Researcher: The target is a DUF3298 domain-containing protein from Paenibacillus.

Target sequence: MAPDGVSYYLKSDGTGSPAGMISLEVITEGSTGGTDMPRIDTYNVSNSAAASRVTLSGLLGEGYKDRLDADILAHMKKEPENYFLKDYKGTLQEQTFYIENGELVIVFPKYSIAPGYVGSPEFRFNLKG

Starting nanobody, numbered sequentially along the chain: QVQLQESGGGLVQAGGSLRLSCAASGTVSRIDAMGWYRQAPGKERELVAGIISGKGPYYADSVKSRFTISRDNAKNTVYLQMNSLKPEDTAVYYCAAEIREYEVVEYWGQGTQVTVSS

Predicted complex (target, then binder):
Amino acid sequence: MAPDGVSYYLKSDGTGSPAGMISLEVITEGSTGGTDMPRIDTYNVSNSAAASRVTLSGLLGEGYKDRLDADILAHMKKEPENYFLKDYKGTLQEQTFYIENGELVIVFPKYSIAPGYVGSPEFRFNLKG
Amino acid sequence: QVQLQESGGGLVQAGGSLRLSCAASGTVSRIDAMGWYRQAPGKERELVAGIISGKGPYYADSVKSRFTISRDNAKNTVYLQMNSLKPEDTAVYYCAAEIREYEVVEYWGQGTQVTVSS
């Protein structure tokens, strides 16, 4: 059990797809001005011959950002009542993501592109395709 | 600054209806979204319904089709019409308002009790 205020979620343990991929999500509860503002940190490591940090460009190839950003926007437009579309600026340079069951999961901070009642939005993409 | 005052809670028989109101005062023109949440004893606070200014509503799956959120901009008031009430809807209902500028600030009401008897 994690202590109060910090939760650890192992999203990939290296035995799934992609092979050797270890992915950890850490959620730290916090408050700013009386508003609950969790921080989500992710750690993605390839556990092959030598452990190395996994990046979105490594997973998706060079030039990935425009397509990924457009795919996320398309998902948001299917449920426009959930999002502040004008606040969406695409994925960040240091984008929070994790790997789970062969999927890439892009995570946005609570409040960043949606009201608090939506939580921390996640967008899932199949890595094989 | 925004102040929120909930009203309309009470005791109702299963299958009945209640209408909650949340009157906002203060800098209300800056509110970007409002929502209703609820918290039952021993449970975490959960979303019931929300609405972004100028857009359609959003509902939790557990209340979809039974509850309706609406907003009266002239009165700066958000309503939650709750129909076909069930004992599991028993909770304290909270109104929240979200202002988005340099930073996001949420304002909360004090809550109103809804009790649904079988």

Modeller: All the structures and outcomes here are computed predictions, and none comes from an experiment.

Researcher: The first step changes the binder's CDR3 with Glu103 to Ile and Val105 to Phe. Glu103 has no lasting target contact, and Val105 grazes the target's Thr35. What happens?

Modeller: The pair ranks far lower than the starting design, which stays the current lead. No reliable binding pose emerges, and the sparse original contacts don't explain why.

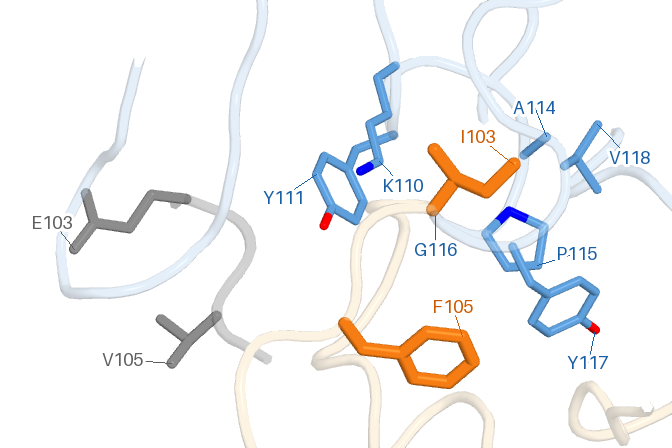
Glu103 to Ile and Val105 to Phe are overlaid on the earlier pose near target Tyr111 and Pro115, with old side chains gray, new ones orange and target residues blue. Only one of the repeated predictions is pictured each time, with dashes for its possible hydrogen bonds; only those that persist from model to model count as bonds in the text.

Researcher: Next come Gly50 to Trp, Ile51 to Thr and Tyr58 to Arg in CDR2. Gly50 brushes the target's Tyr117, Ile51 hydrogen-bonds to it through its backbone, and Tyr58 rests against target Asn82 and Tyr117.

Modeller: This variant is predicted to bind much worse, and its placement is uncertain. Tryptophan may crowd Tyr117 where glycine leaves room, but any of the three substitutions could contribute.

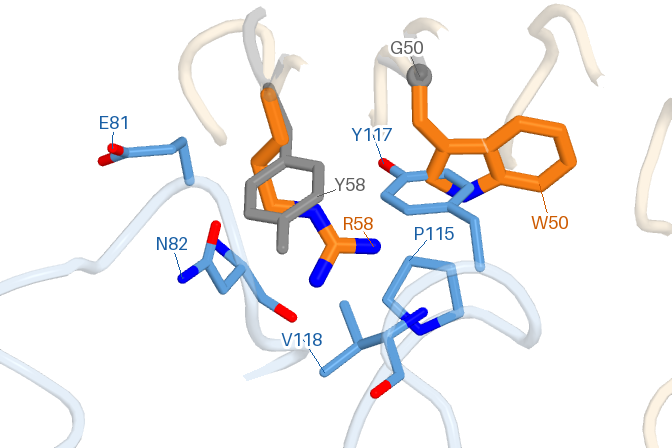
Tyr58 to Arg and Gly50 to Trp are overlaid on the earlier pose beside target Asn82 and Tyr117.

Researcher: What about Val28 to Ser and Ser29 to Phe in CDR1, with Val104 to Pro in CDR3? Only Val104 has a steady contact, against the target's Tyr111.

Modeller: That ranks higher and becomes the current lead. Pro104 still lies against Tyr111, while Ser28 and Phe29 stay clear of the target. Binder Ala33 loosens from target Pro115, and binder Arg100 loses its hydrogen bond to the target's Ala114 backbone. Proline may stiffen the loop usefully, though its share can't be separated.

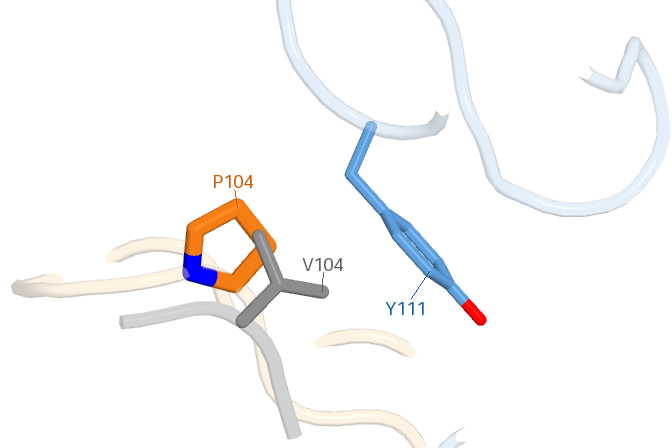
Val104 to Pro is shown beside target Tyr111.

Researcher: From there, take Ala33 to Met in CDR1 and Pro57 to Arg in CDR2. Ala33 lightly touches target Phe84, Pro115 and Tyr117, and Pro57 skims target Glu81.

Modeller: Together they are expected to hurt badly, and no convincing complex forms. Methionine might be too long for the space among those target rings.

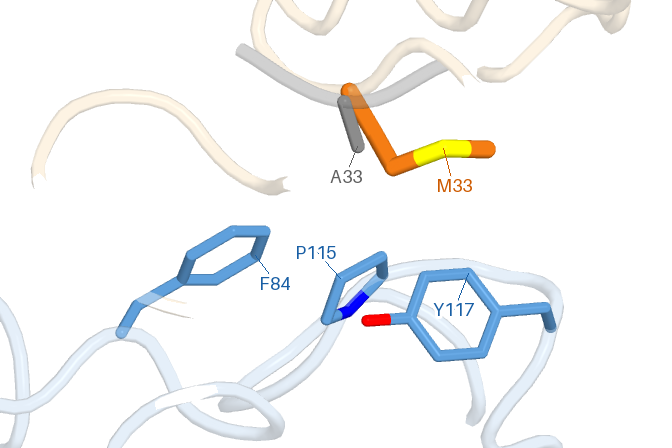
Ala33 to Met is shown with target Phe84, Pro115 and Tyr117.

Researcher: And Pro104 to Leu alone, where the proline leans on the target's Tyr111?

Modeller: The modelled interaction gets weaker, so proline stays. Leucine leaves Tyr111 and only grazes target Thr32 and Gly33. Binder Ala33 regains target Pro115, but binder Tyr37 and Ile52 lose their packing with target Tyr117 and Tyr83, respectively, and binder Glu106 loses a backbone hydrogen bond to target Thr35. Proline's constrained backbone probably helps position CDR3.

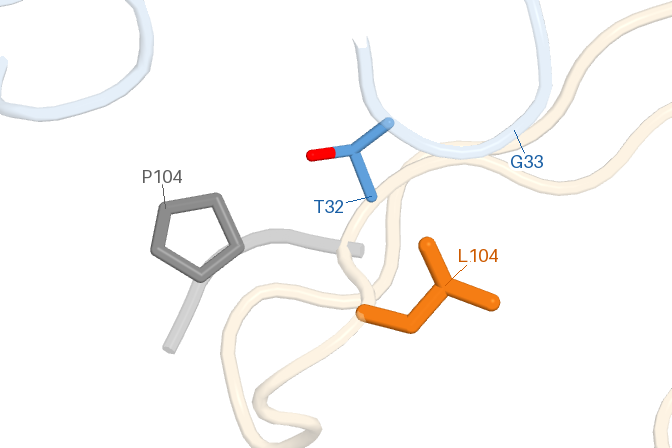
Pro104 to Leu is shown near target Thr32 and Gly33, with the old binder overlaid on the new pose.

Researcher: How does Tyr58 to Arg do by itself? The tyrosine sits against target Asn82 and Tyr117.

Modeller: It is predicted to bind better and takes over as the current lead. Arginine keeps that packing and adds a hydrogen bond to Asn82, so its long chain and polar tip seem to suit this spot. The earlier CDR2 setback therefore probably involved Trp50, Thr51 or both.

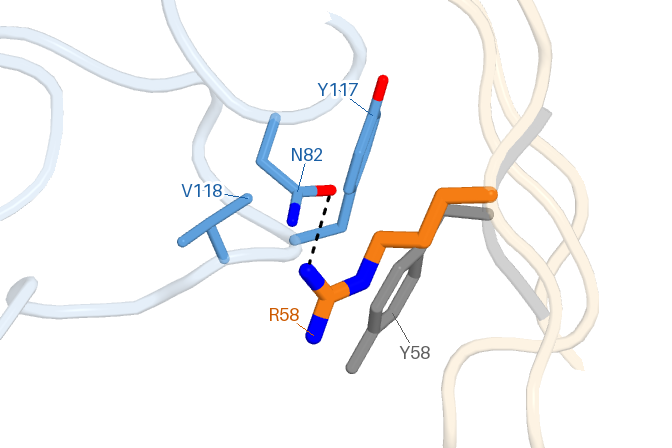
Tyr58 to Arg is shown with target Asn82 and Tyr117.

Researcher: The next step is Val105 to His, replacing the valine that just reaches target Thr35.

Modeller: The ranking is essentially unchanged, and the current lead keeps valine. Histidine settles against target Gly33, a peripheral contact that apparently adds little.

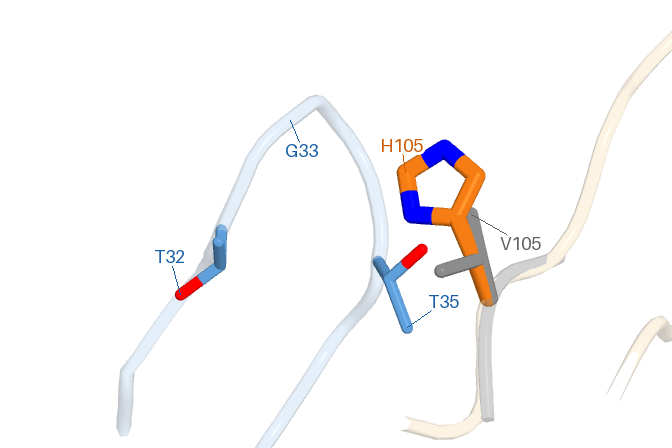
Val105 to His is shown near target Thr32, Gly33 and Thr35.

Researcher: Now Arg58 to Leu with Glu106 to Tyr. Arg58 contacts target Asn82 and Tyr117. In CDR3, Glu106 hydrogen-bonds to target Tyr111 and, through its backbone, to Thr35.

Modeller: This ranks far worse, without a dependable pose. Leucine's side chain cannot hydrogen-bond, and tyrosine replaces a carboxylate with a bulky ring, so polar contacts may suffer at both sites.

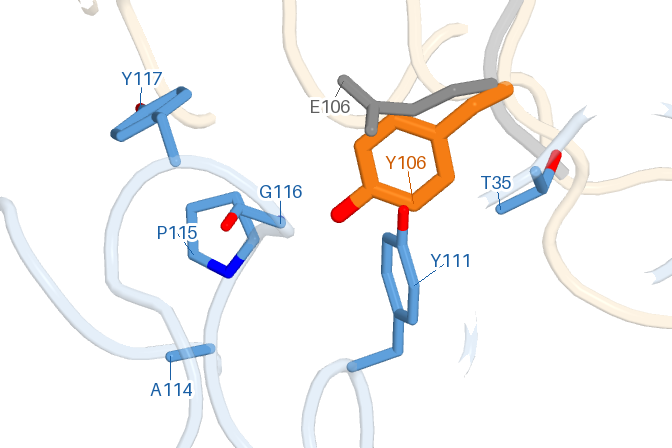
Glu106 to Tyr is overlaid on the earlier pose near target Thr35 and Tyr111.

Researcher: What of Ser53 to Ile in CDR2 and Glu103 to Arg in CDR3? Neither original residue holds a steady contact.

Modeller: The pair is expected to help, and both enter the current lead. Ile53 stays off the target, and Arg103 only brushes target Thr32 and Gly33, so contacts hardly explain the gain. Reversing the charge might suit this acidic target, but neither substitution is isolated.

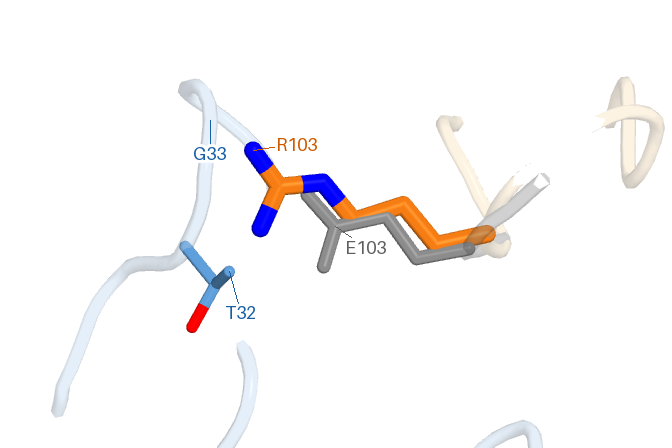
Glu103 to Arg is shown near target Thr32 and Gly33.

Researcher: Take Pro57 to Arg on its own, at that faint contact with the target's Glu81.

Modeller: It ranks about the same and is not carried forward. Arginine also just skims Glu81. Gains elsewhere, including binder Ile52 and Arg58 against Glu81, seem to offset losses such as binder Asp32 against target Phe84. This points to Met33 as the likelier problem in the earlier pair, although the lead has since changed.

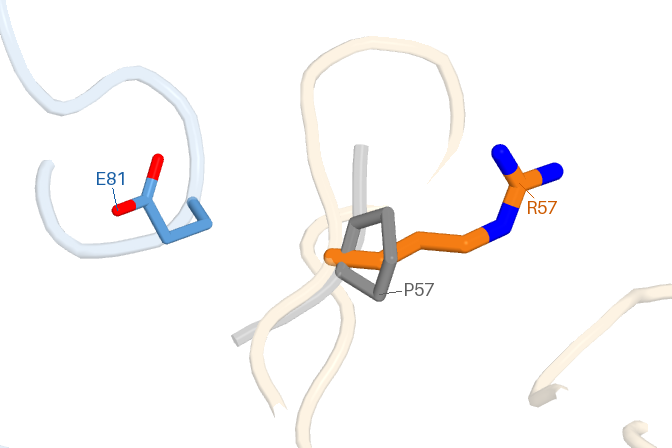
Pro57 to Arg is shown beside target Glu81.

Researcher: Then Asp32 to Leu in CDR1, with Arg58 to Asp? Asp32 lies against target Phe84, and Arg58 against target Asn82 and Tyr117.

Modeller: Predicted binding is much worse, and the binder finds no settled position. Aspartate is short and would bring negative charge near target Glu81, a plausible cost, though Leu32 may also matter.

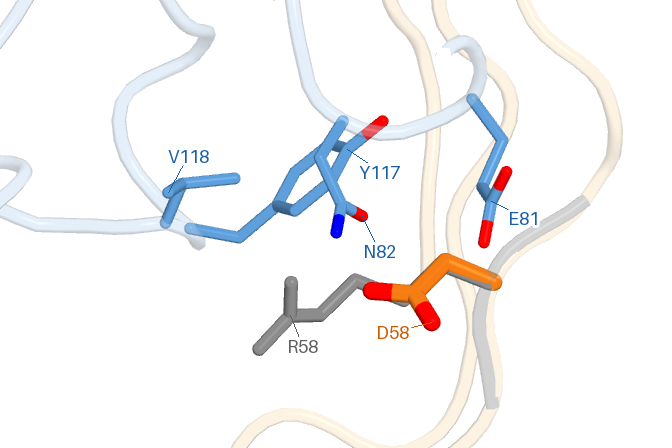
Arg58 to Asp is overlaid on the earlier pose near target Glu81, Asn82 and Tyr117.

Researcher: Consider Arg58 to His, Arg100 to Lys and Glu106 to Tyr. Arg58 hydrogen-bonds to target Asn82, and Glu106 to target Thr35 and Tyr111. Arg100, in CDR3, rests on target Phe84, forms a salt bridge with Asp87 and hydrogen-bonds to the backbone of Tyr111 and Ser112.

Modeller: The combination ranks far lower and yields no trustworthy pose. Lysine keeps the charge but lacks arginine's flat, branched hydrogen-bonding group. That could matter, but all three substitutions disturb polar contacts.

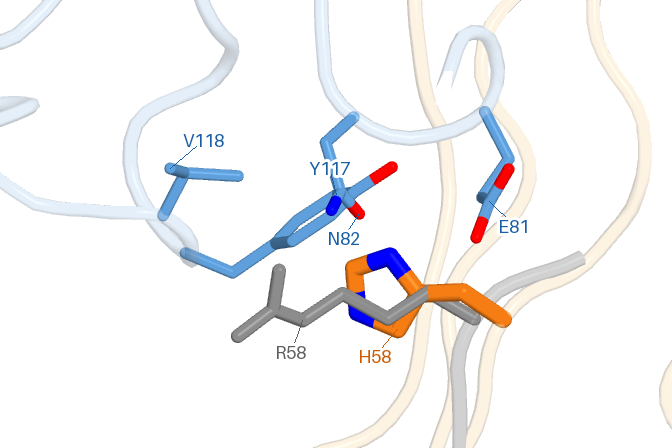
Arg58 to His is overlaid on the earlier pose beside target Asn82 and Tyr117.

Researcher: And Pro57 to Arg, Arg58 to Asn and Arg100 to Asp? Those positions face target Glu81, Asn82 and Asp87, respectively.

Modeller: They are expected to hurt greatly, with the complex left poorly defined. Asp100 would probably repel the target's Asp87, and Asn58 has less reach than arginine. Arg57, neutral alone, is the least likely cause.

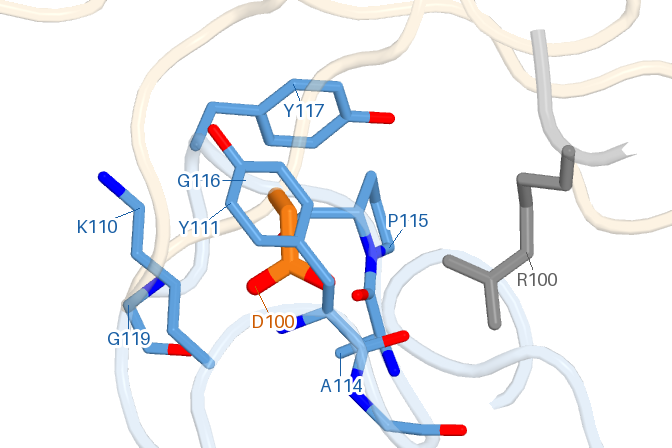
Arg100 to Asp is overlaid on the earlier pose near target Tyr111, Ser112 and Ala114.

Researcher: This step combines Arg58 to Leu, Pro104 to Ser and Val105 to Arg. The old residues touch target Asn82 and Tyr117, Tyr111 and, faintly, Thr35, in that order.

Modeller: The modelled interaction gets much weaker, and the binder shifts. Leu58 keeps Tyr117 but loses Asn82, Ser104 merely grazes Thr35, and Arg105 moves against Tyr111. Binder Lys55, Glu98 and Glu106 also lose contacts. Giving up both the Asn82 hydrogen bond and proline's rigidity may unsettle the fit.

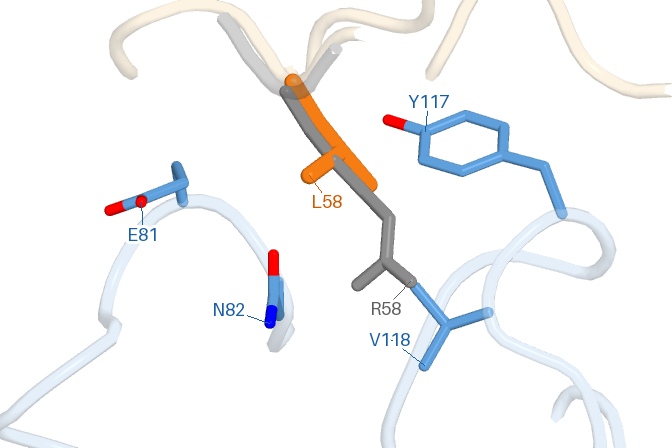
Arg58 to Leu is shown with target Asn82 and Tyr117.

Researcher: What does Arg100 to Met do alone? The arginine engages target Phe84, Asp87 and the backbone of Tyr111 and Ser112.

Modeller: It is predicted to bind far worse. Methionine packs against Phe84 and Tyr111, but the salt bridge and hydrogen bonds vanish, and binder Lys55 lets go of the target's backbone at Pro80 and Tyr83. Packing alone seems insufficient here, which suggests arginine's charged tip is an anchor.

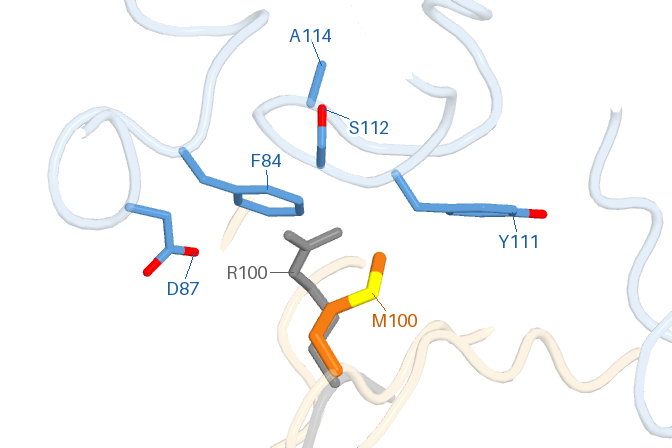
Arg100 to Met is shown among target Phe84, Asp87, Tyr111 and Ser112.

Researcher: Next, Gly50 to Met with Arg58 to Asn. Both old residues meet the target's Tyr117, the glycine only lightly, and Arg58 also bonds to target Asn82.

Modeller: That ranks much worse, with no clear binding arrangement. As with tryptophan, bulk at position 50 may crowd Tyr117, but position 58 changes too, so this remains uncertain.

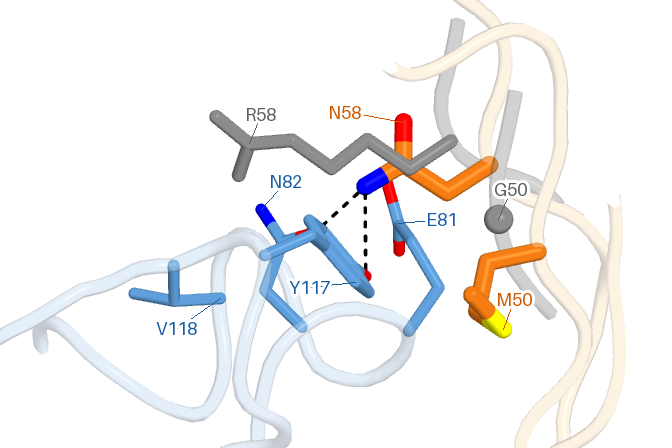
Arg58 to Asn and Gly50 to Met are shown near target Asn82 and Tyr117.

Researcher: How about Asp32 to Val, where aspartate lies against the target's Phe84?

Modeller: It ranks lower, although valine keeps that contact. Binder Tyr37 loses its packing with target Tyr117, and binder Arg100 trades its backbone partner, target Ser112, for Ala114. Aspartate may help orient nearby binder residues, so a hydrophobic replacement need not help even beside an aromatic ring.

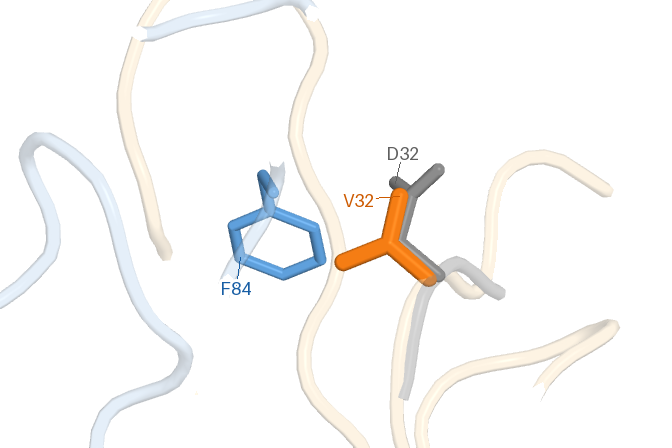
Asp32 to Val is shown beside target Phe84.

Researcher: Now Ile52 to Met and Lys55 to Gln in CDR2, with Pro104 to Glu. Ile52 nestles among target Asn82, Tyr83, Phe84 and Pro115. Lys55 hydrogen-bonds to the target's backbone at Pro80 and Tyr83, and Pro104 touches target Tyr111.

Modeller: The modelled interaction weakens sharply. Met52 adds target Glu81 to its contacts and Glu104 adds target Met37, but Gln55 loses the hydrogen bonds. Binder Arg103 moves onto target Phe84, Asp87 and Tyr111, while binder Arg100 loses Phe84 and its bond to Tyr111, and Arg58 loses packing with Asn82. The new contacts apparently can't compensate, though no single substitution can be blamed.

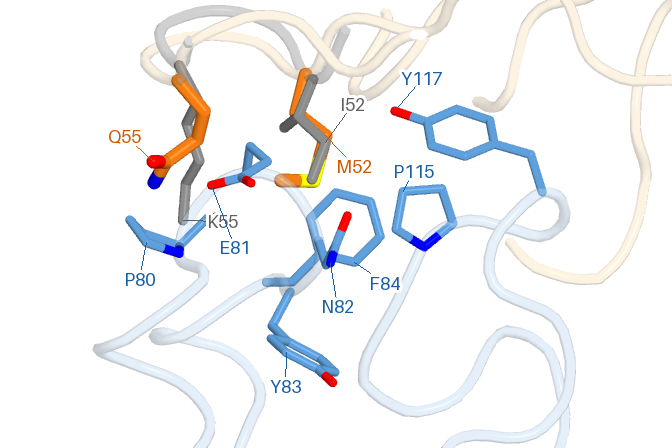
Ile52 to Met and Lys55 to Gln are shown with target Pro80, Tyr83, Phe84 and Pro115.

Researcher: Which design ranks best overall?

Modeller: The one carrying Val28 to Ser, Ser29 to Phe, Ser53 to Ile, Tyr58 to Arg, Glu103 to Arg and Val104 to Pro. It ranks far higher than the start, with moderate confidence in its predicted interface.

Final sequence: QVQLQESGGGLVQAGGSLRLSCAASGTSFRIDAMGWYRQAPGKERELVAGIIIGKGPRYADSVKSRFTISRDNAKNTVYLQMNSLKPEDTAVYYCAAEIREYRPVEYWGQGTQVTVSS

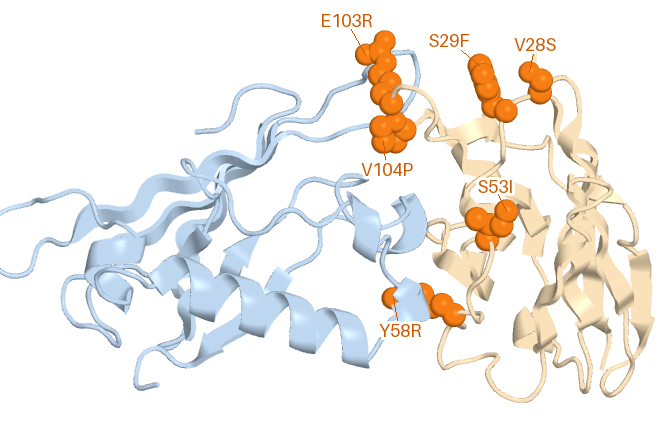
The whole final complex is shown with the target pale blue, the binder pale orange and the side chains that differ from the start as orange spheres.

Researcher: So what does this target want from a binder?

Modeller: The predictions favor packing around its rings, secured by well-placed polar groups. Single substitutions give the clearest support for binder Arg100 reaching target Asp87 and the nearby backbone, Arg58 bonding to target Asn82, Pro104 against target Tyr111, and Asp32 beside target Phe84.

The rest of the modelled interface is less directly tested. Binder Tyr37, Leu47 and the Ile51 backbone hold target Tyr117, and hydrophobic Ile52 sits by target Tyr83, Phe84 and Pro115. Binder Lys55 donates hydrogen bonds to the target's backbone, while Glu98 and Glu106 bond to target Gly116 and Tyr111, respectively.

Binder positions 57 and 105 tolerate arginine and histidine, respectively, without gain. The predictions favor avoiding hydrophobic replacements for Arg100 or Asp32 and keeping proline at 104. More tentatively, since the evidence comes from combined substitutions, they argue against bulk at binder positions 33 and 50, tyrosine at 106, and short or acidic side chains at 58 and 100.